An arginine stands on a helix at one side of this binding site, its positive charge right beside the greasy side chain of a leucine. The target is an NAD(P)H-dependent oxidoreductase from Bacteroidota, and the design facing it is a helical minibinder of 67 residues. Every structure and outcome here is a model prediction, so experiments might tell a different story.

Target sequence: MSGICIISATQRPLSKTLKIAENYEQLLKELNVECRIFSLEKLPENFLNTEMHGKRSPGFQEIIDSEIAAFEKFIIVSPEYNGSFPGVFKVFLDALSPRYWTDKKAALAGVSDGRAGNLRGMEHLTNILNYLKVNVYHNKIPISMVSKLLDENGKLNSPETIELLRKQLDGFLKF

Starting binder: QSIFDLSDEDLDEMTLDELPLLMEMMYNAYVDDDEDEDEDEESEFGRRILRLMRRIRRSYMRRRRRQ

This is the structural model for those sequences.
Amino acid sequence: MSGICIISATQRPLSKTLKIAENYEQLLKELNVECRIFSLEKLPENFLNTEMHGKRSPGFQEIIDSEIAAFEKFIIVSPEYNGSFPGVFKVFLDALSPRYWTDKKAALAGVSDGRAGNLRGMEHLTNILNYLKVNVYHNKIPISMVSKLLDENGKLNSPETIELLRKQLDGFLKF
Amino acid sequence: QSIFDLSDEDLDEMTLDELPLLMEMMYNAYVDDDEDEDEDEESEFGRRILRLMRRIRRSYMRRRRRQ
């Protein structure tokens, strides 16, 4: 019935974050689980002014309905921006009524070119999501030095990283 | 290269507030890996996690003493 929405939490085009989201999508397909990627690239520029402080547009409401309201489980893949998750994702969360998130379930993956794998950003997100009454799965994956982990086709080339993601998914599907 | 291939230098360059977070995340990955009903077997993946956790603890404790 409802599948998994994989959120690629950046507006950066051709991001490594999106590549990781695509690897999650492939793993879920191999598990026969329906899923869809929601990239924040789909969001209109300056949507805070149009969607939070103004009248909500039909196009933005359609994004909410199709990408958030339609799903019960989310995988949030977030890059590390200044030791945290990107501000655009916080703006997106602020633009939605908390009721869209209540009792939803989320698993987190942090992505960085550096060593930290967005460890802090995943904790910041966990606190925010807990406030919104999202159930956050305990197994959070830091993906460090991501540029070294992706081949020329955007596929993970690390068996250990693939196994981390697969074991996270195995548990999250039962969550 | 994966987080399992982080060198001791990589760990030493992580901040002291990051190491406990990494430890927690590895612990959570370890307990999820230990789903095997065969009680006398430990997976190679689990052994790699345990080795990384020991290295994280050593880096943390050594630097904590200097502060």

That arginine is the target's R120, and its neighbour is L119. All the target residues discussed are numbered above 100, so lower numbers always belong to the binder. Each candidate is made from the best design so far and compared with it.

## Candidate 1: D17E

The binder's D17 sits in a loop and forms a salt bridge with the target's R120. D17E keeps the charge and lengthens the side chain by one carbon. The candidate ranks about the same, and the swap is not kept. E17 only grazes R120, which suggests that this particular bridge contributes little.

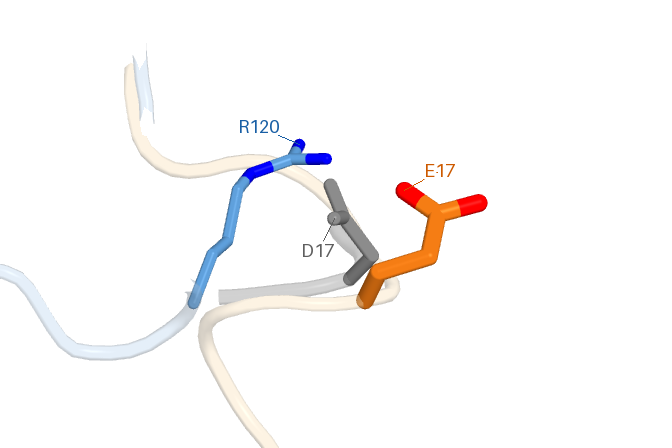
D17E near the target's R120, with the old side chain in gray, the new one in orange and the target in blue. In every panel, a dashed line is a polar contact in that particular model; some don't hold up in repeat predictions, and the text doesn't count them.

## Candidate 2: L6Y

L6, in the binder's first loop, rests against the target's M145. With L6Y, the modelled interaction gets stronger, and this becomes the best design so far.

Y6 still meets M145, but also lies against R115 and hydrogen bonds to S144 and the backbone of R115. Nearby, the binder's Q1 and S2 gain hydrogen bonds to S158 and E160, respectively. Tyrosine probably suits this spot because its ring provides packing surface while its hydroxyl reaches polar partners that leucine cannot use.

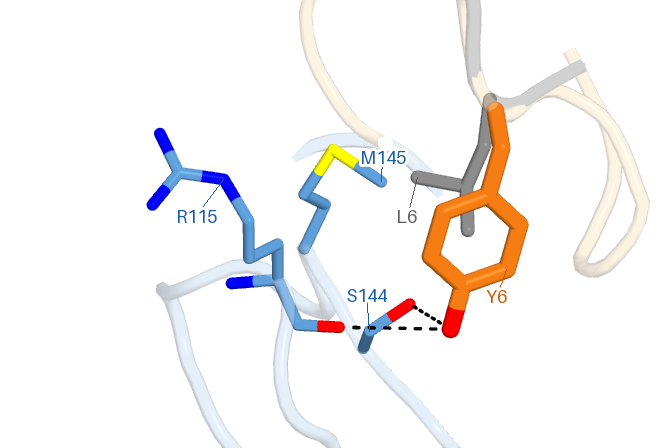
L6Y with the target's R115, S144 and M145.

## Candidate 3: L22H+F45Y

L22, in the binder's second helix, touches the target's L119, while F45, in the third, lies across E163, L164 and K167. L22H+F45Y makes both side chains more polar. The candidate ranks far lower and is dropped.

No reliable bound arrangement emerges, so there are no new contacts to read. Histidine may be a poor partner for the nonpolar L119, but either swap could be responsible.

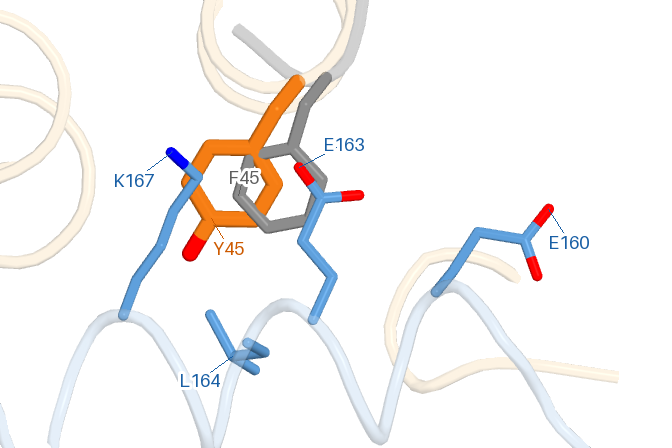
F45Y with the target's E160, E163, L164 and K167.

## Candidate 4: E18R+L22Y

The binder's E18, in the second helix, lies against the target's R120 and forms a salt bridge with it, one turn from where L22 meets L119. E18R+L22Y reverses the charge of the first and enlarges the second. The modelled interaction gets much weaker, and neither swap stays.

The binder's placement is uncertain. R18 could repel R120, and Y22 could crowd L119, but this pair cannot separate the two effects.

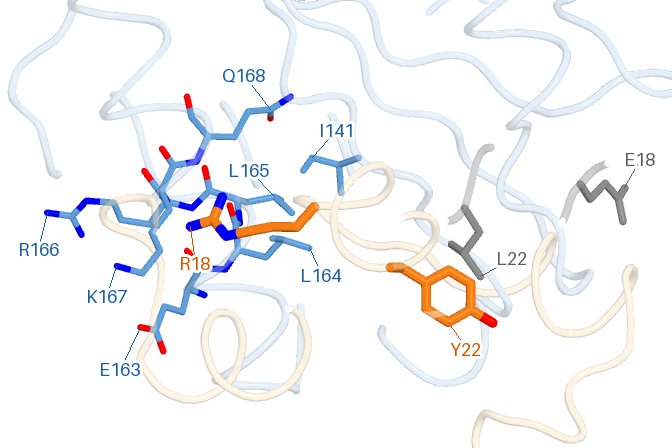
E18R+L22Y laid onto the earlier design's pose, with the target's I141 and E163 through Q168.

## Candidate 5: M25H

From the second helix, the binder's M25 reaches the target's L119, M122, K140 and P142. M25H puts a polar ring in its place. This candidate ranks lower and is set aside.

H25 touches the same residues and even adds a hydrogen bond to the backbone of K140. A likely explanation is that the bond does not repay the cost of pulling histidine out of water into largely nonpolar surroundings.

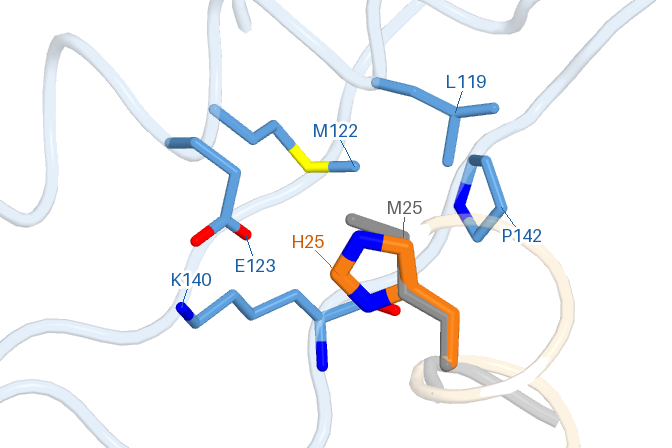
M25H among the target's L119, M122, E123, K140 and P142.

## Candidate 6: E13N

E13, in the binder's first helix, leans on the target's R115 and pairs with its charge. After E13N, the modelled interaction is essentially unchanged, so glutamate stays. N13 still touches R115 and hydrogen bonds to it through the binder's backbone. These contacts seem enough to stand in for the salt bridge.

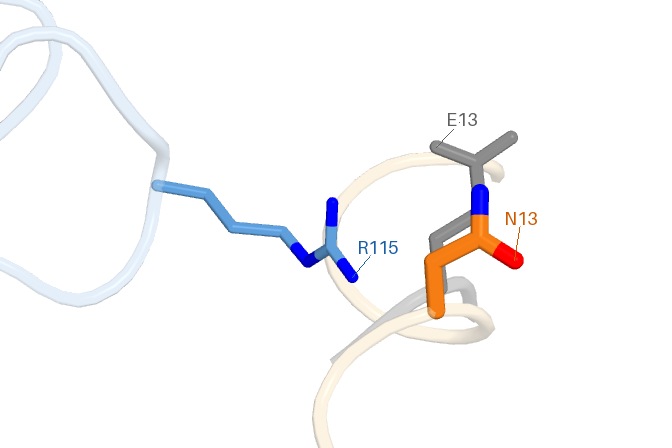
E13N beside the target's R115.

## Candidate 7: E18Q

E18Q removes the charge from the binder glutamate that bridges to the target's R120, while preserving its shape. The modelled interaction gets weaker, and E18 is retained.

Q18 touches L119 and R120 but cannot form the salt bridge. Elsewhere, the binder's D10 gains a bridge to R115, while S2 loses its hydrogen bond to E160 and Y6 comes off M145. Because the swap is so conservative, it points to the negative charge as valuable, consistent with the result for the pair containing E18R.

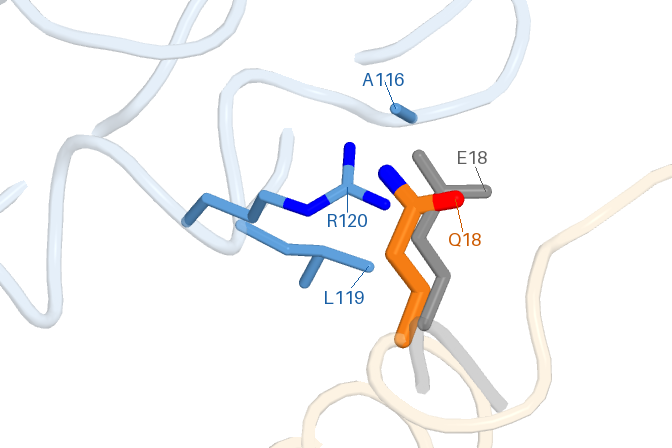
E18Q with the target's A116, L119 and R120.

## Candidate 8: I3P+F45R

The binder's I3 nestles against the target's I143, T161 and L164, and its backbone hydrogen bonds to T161. F45 covers E163, L164 and K167. I3P+F45R ranks lower and goes no further.

P3 keeps touching T161 and L164 but loses I143 and the hydrogen bond, plausibly because proline has no backbone NH to donate. R45 gives up the phenylalanine's packing and brings a positive charge close to K167. Either change could account for the decline.

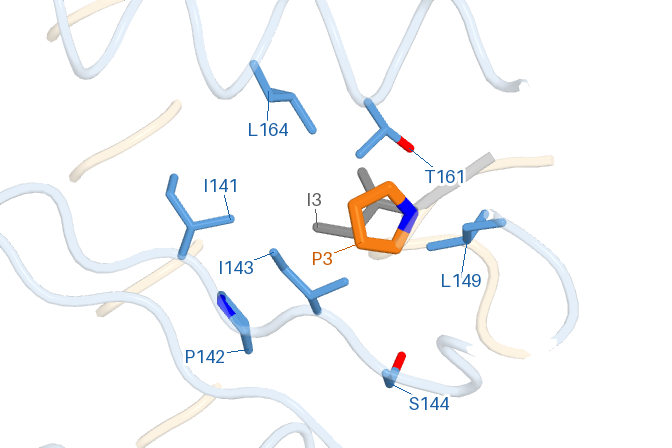
I3P with the target's I141 through S144, L149, T161 and L164.

## Candidate 9: D17E+L22I

D17E+L22I alters the binder aspartate that bridges to the target's R120 and the leucine that rests on L119. The modelled interaction weakens, and the pair is discarded.

There is no dependable structure of the complex to inspect. Since D17E alone makes little difference, suspicion falls on L22I. Isoleucine branches closer to the backbone than leucine does, which may suit both the helix and the fit against L119 less well.

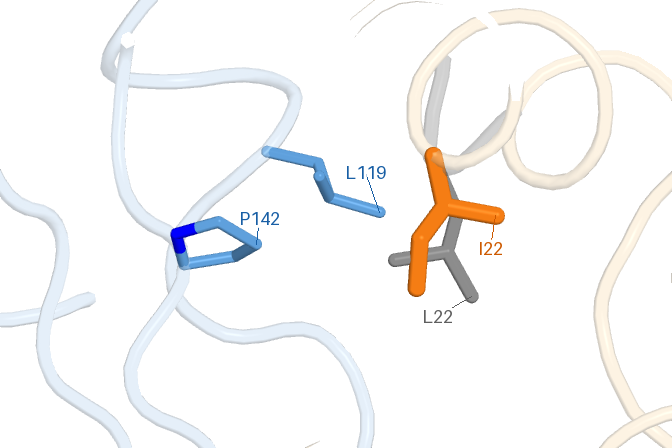
L22I with the target's L119 and P142.

## Candidate 10: R48H

R48, in the binder's third helix, makes a salt bridge with the target's E160. R48H leaves the ranking roughly level and is not adopted. H48 touches E160 and hydrogen bonds to it, while the binder's D10 and D36 gain bridges to R115 and K167, respectively. A full positive charge appears to be optional here.

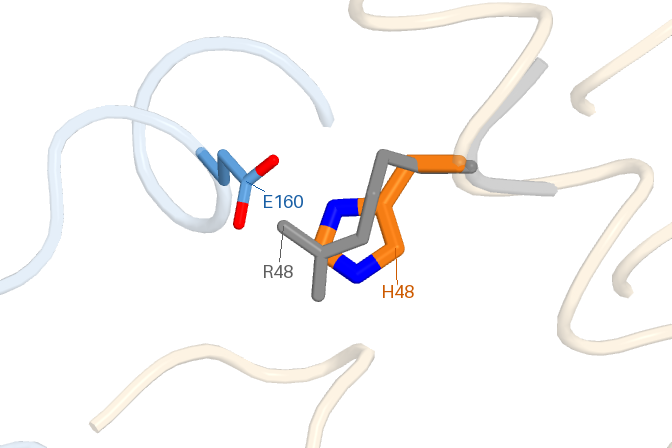
R48H next to the target's E160.

## Candidate 11: F4V+D17H

The binder's F4 lies against the target's E160, and D17 pairs with R120. F4V+D17H shrinks the first and removes the negative charge from the second. The result ranks lower, so the best design so far stands.

The prediction does not settle on a trustworthy position for the binder. Valine may be too short, or histidine unwelcome beside R120, but no contacts are available to test either idea.

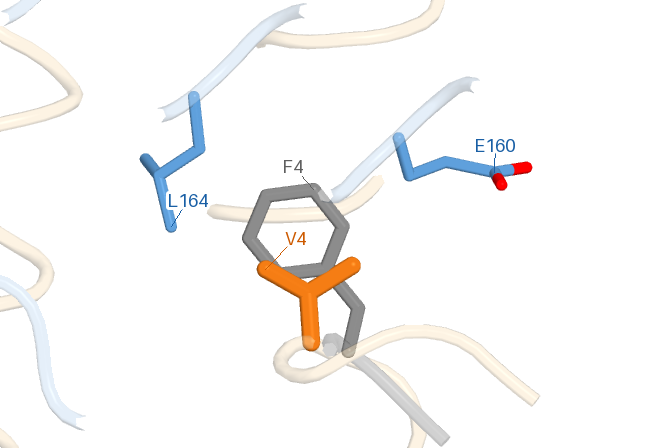
F4V with the target's E160 and L164.

## Candidate 12: M14L+F45L

M14, in the loop after the binder's first helix, touches the target's R115, and F45 spans E163, L164 and K167. M14L+F45L puts leucine at both positions. The modelled interaction strengthens, and both swaps are carried forward.

L14 reaches A116 as well as R115, whereas L45 touches only E163. The binder's D10 and D36 also gain salt bridges to R115 and K167, though these appear with R48H too, without benefit. A snugger fit at position 14 is plausible, but neither leucine can be credited alone.

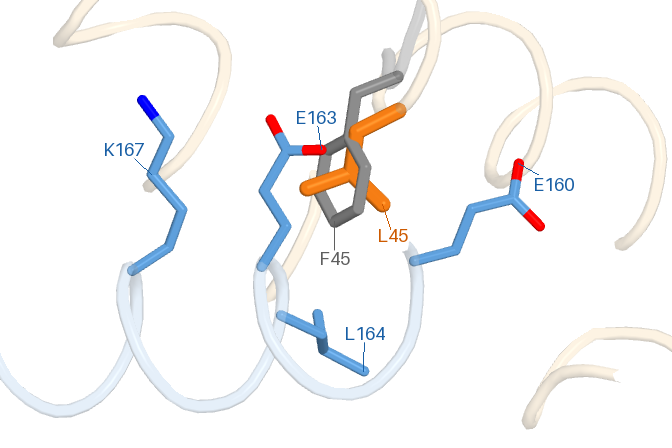
F45L with the target's E160, E163, L164 and K167.

## Candidate 13: M25A+R57A

The binder's M25 now touches the target's L119, M122 and P142, while R57, in the third helix, has no consistent contact with the target. M25A+R57A trims both to a methyl group. This candidate ranks higher and becomes the best design so far.

A25 touches only P142, A57 remains off the interface, and the binder's F4 gains contact with L164. These contacts do not readily explain the gain. Alanine may stabilize the helices or let the binder sit closer. Taken with M25H, the result suggests that position 25 copes better with a small nonpolar group than with a polar ring.

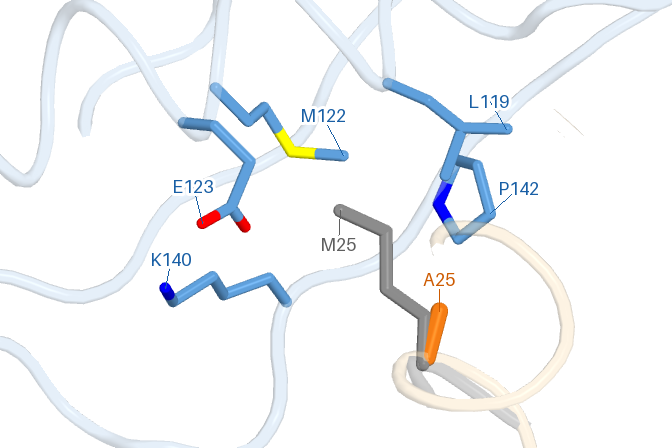
M25A among the target's L119, M122, E123, K140 and P142.

## Candidate 14: F4L

The ring of the binder's F4 rests on the target's E160 and L164. F4L makes the modelled interaction stronger, and the swap is kept.

L4 has the same partners, while contacts shift around it: the binder's D10 reaches M145, for example, and I3 leaves L164. The cause is not obvious from these shifts. Leucine may fit against the target's helix more comfortably than a rigid ring, while retaining reach that valine lacks.

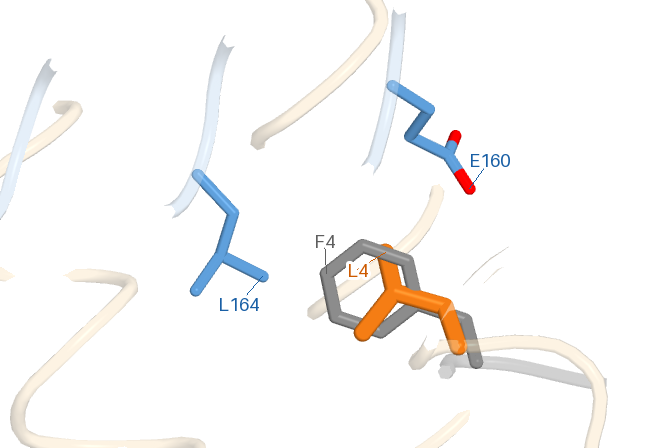
F4L with the target's E160 and L164.

## Candidate 15: Y6S

The binder's Y6 touches the target's M145 and hydrogen bonds to S144 and the backbone of R115. Y6S keeps a hydroxyl but removes the ring. It ranks lower, and tyrosine stays.

S6 makes no lasting contact with the target, and the binder's S2 and I3 lose their hydrogen bonds to E160 and T161. A hydroxyl apparently helps only if the side chain can deliver it, and the tyrosine may also steady the whole N-terminal stretch.

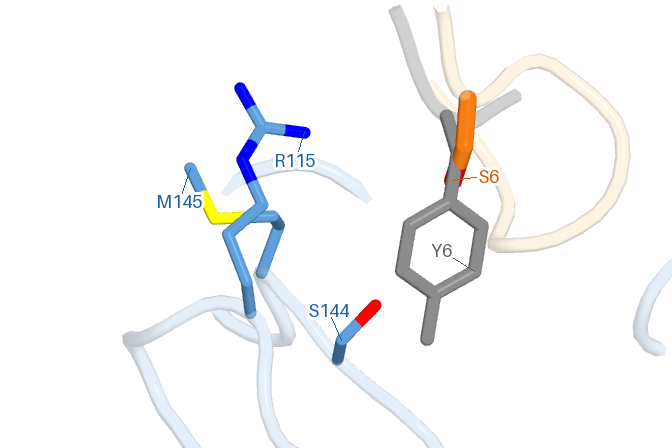
Y6S with the target's R115, S144 and M145.

## Candidate 16: D17E

In the best design so far, the binder's D17 only brushes the target's R120. D17E, tried in this new setting, produces no clear change in rank and is not kept. E17 forms a salt bridge with R120, while Y6 loses its hydrogen bond to the backbone of R115. As before, the presence of a bridge from position 17 seems to matter little.

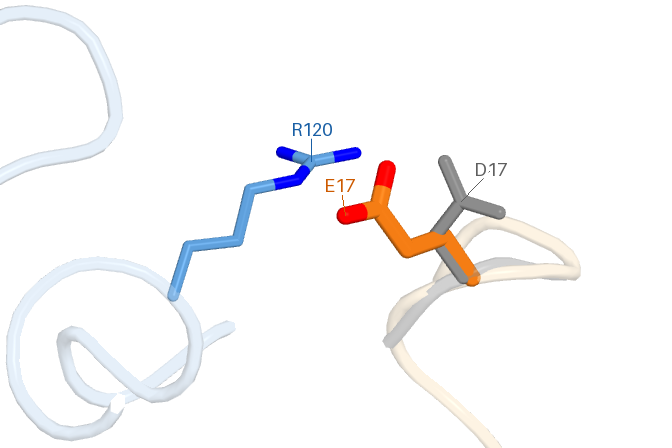
D17E beside the target's R120.

## What the target wants

The best design overall is candidate 14, carrying F4L+L6Y+M14L+M25A+F45L+R57A. It ranks far higher than the starting binder, and its interface is predicted with confidence.

Final binder: QSILDYSDEDLDELTLDELPLLMEAMYNAYVDDDEDEDEDEESELGRRILRLMRRIARSYMRRRRRQ

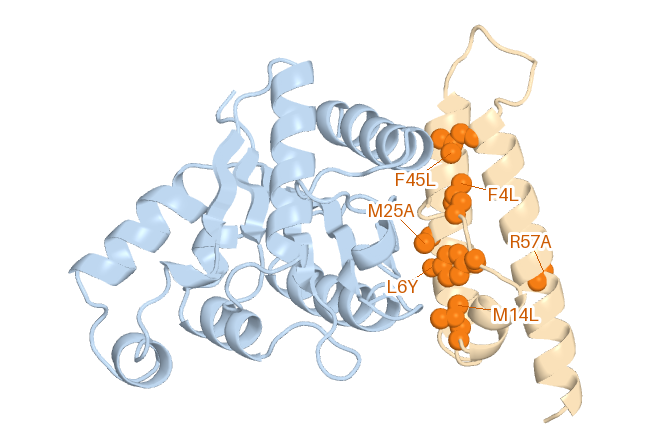
The final complex, with the target in pale blue, the binder in pale orange and side chains that differ from the start as orange spheres.

The predictions most clearly favor tyrosine at binder position 6, reaching the target's R115, S144 and M145; a negative charge at 18, facing R120; and leucine at 4, against E160 and L164. Leucine at 22 against L119 looks worth preserving, as does isoleucine at 3 with its backbone bond to T161, although both are changed only in pairs. Support for leucines at 14 and 45 and alanines at 25 and 57 also comes from paired swaps. The binder's T15 hydrogen bonds to R120, and N28 and D32 engage the target's loop around H138, but these go untested.

Positions 13, 17 and 48 tolerate the polar substitutions tried singly. The predictions argue against a short side chain at 6, loss of the charge at 18 and a polar ring at 25, and more tentatively against proline at 3 or a positive charge at 45, near the target's K167. They favor side chains that match their surroundings in reach and polarity, even when that means touching less of the target.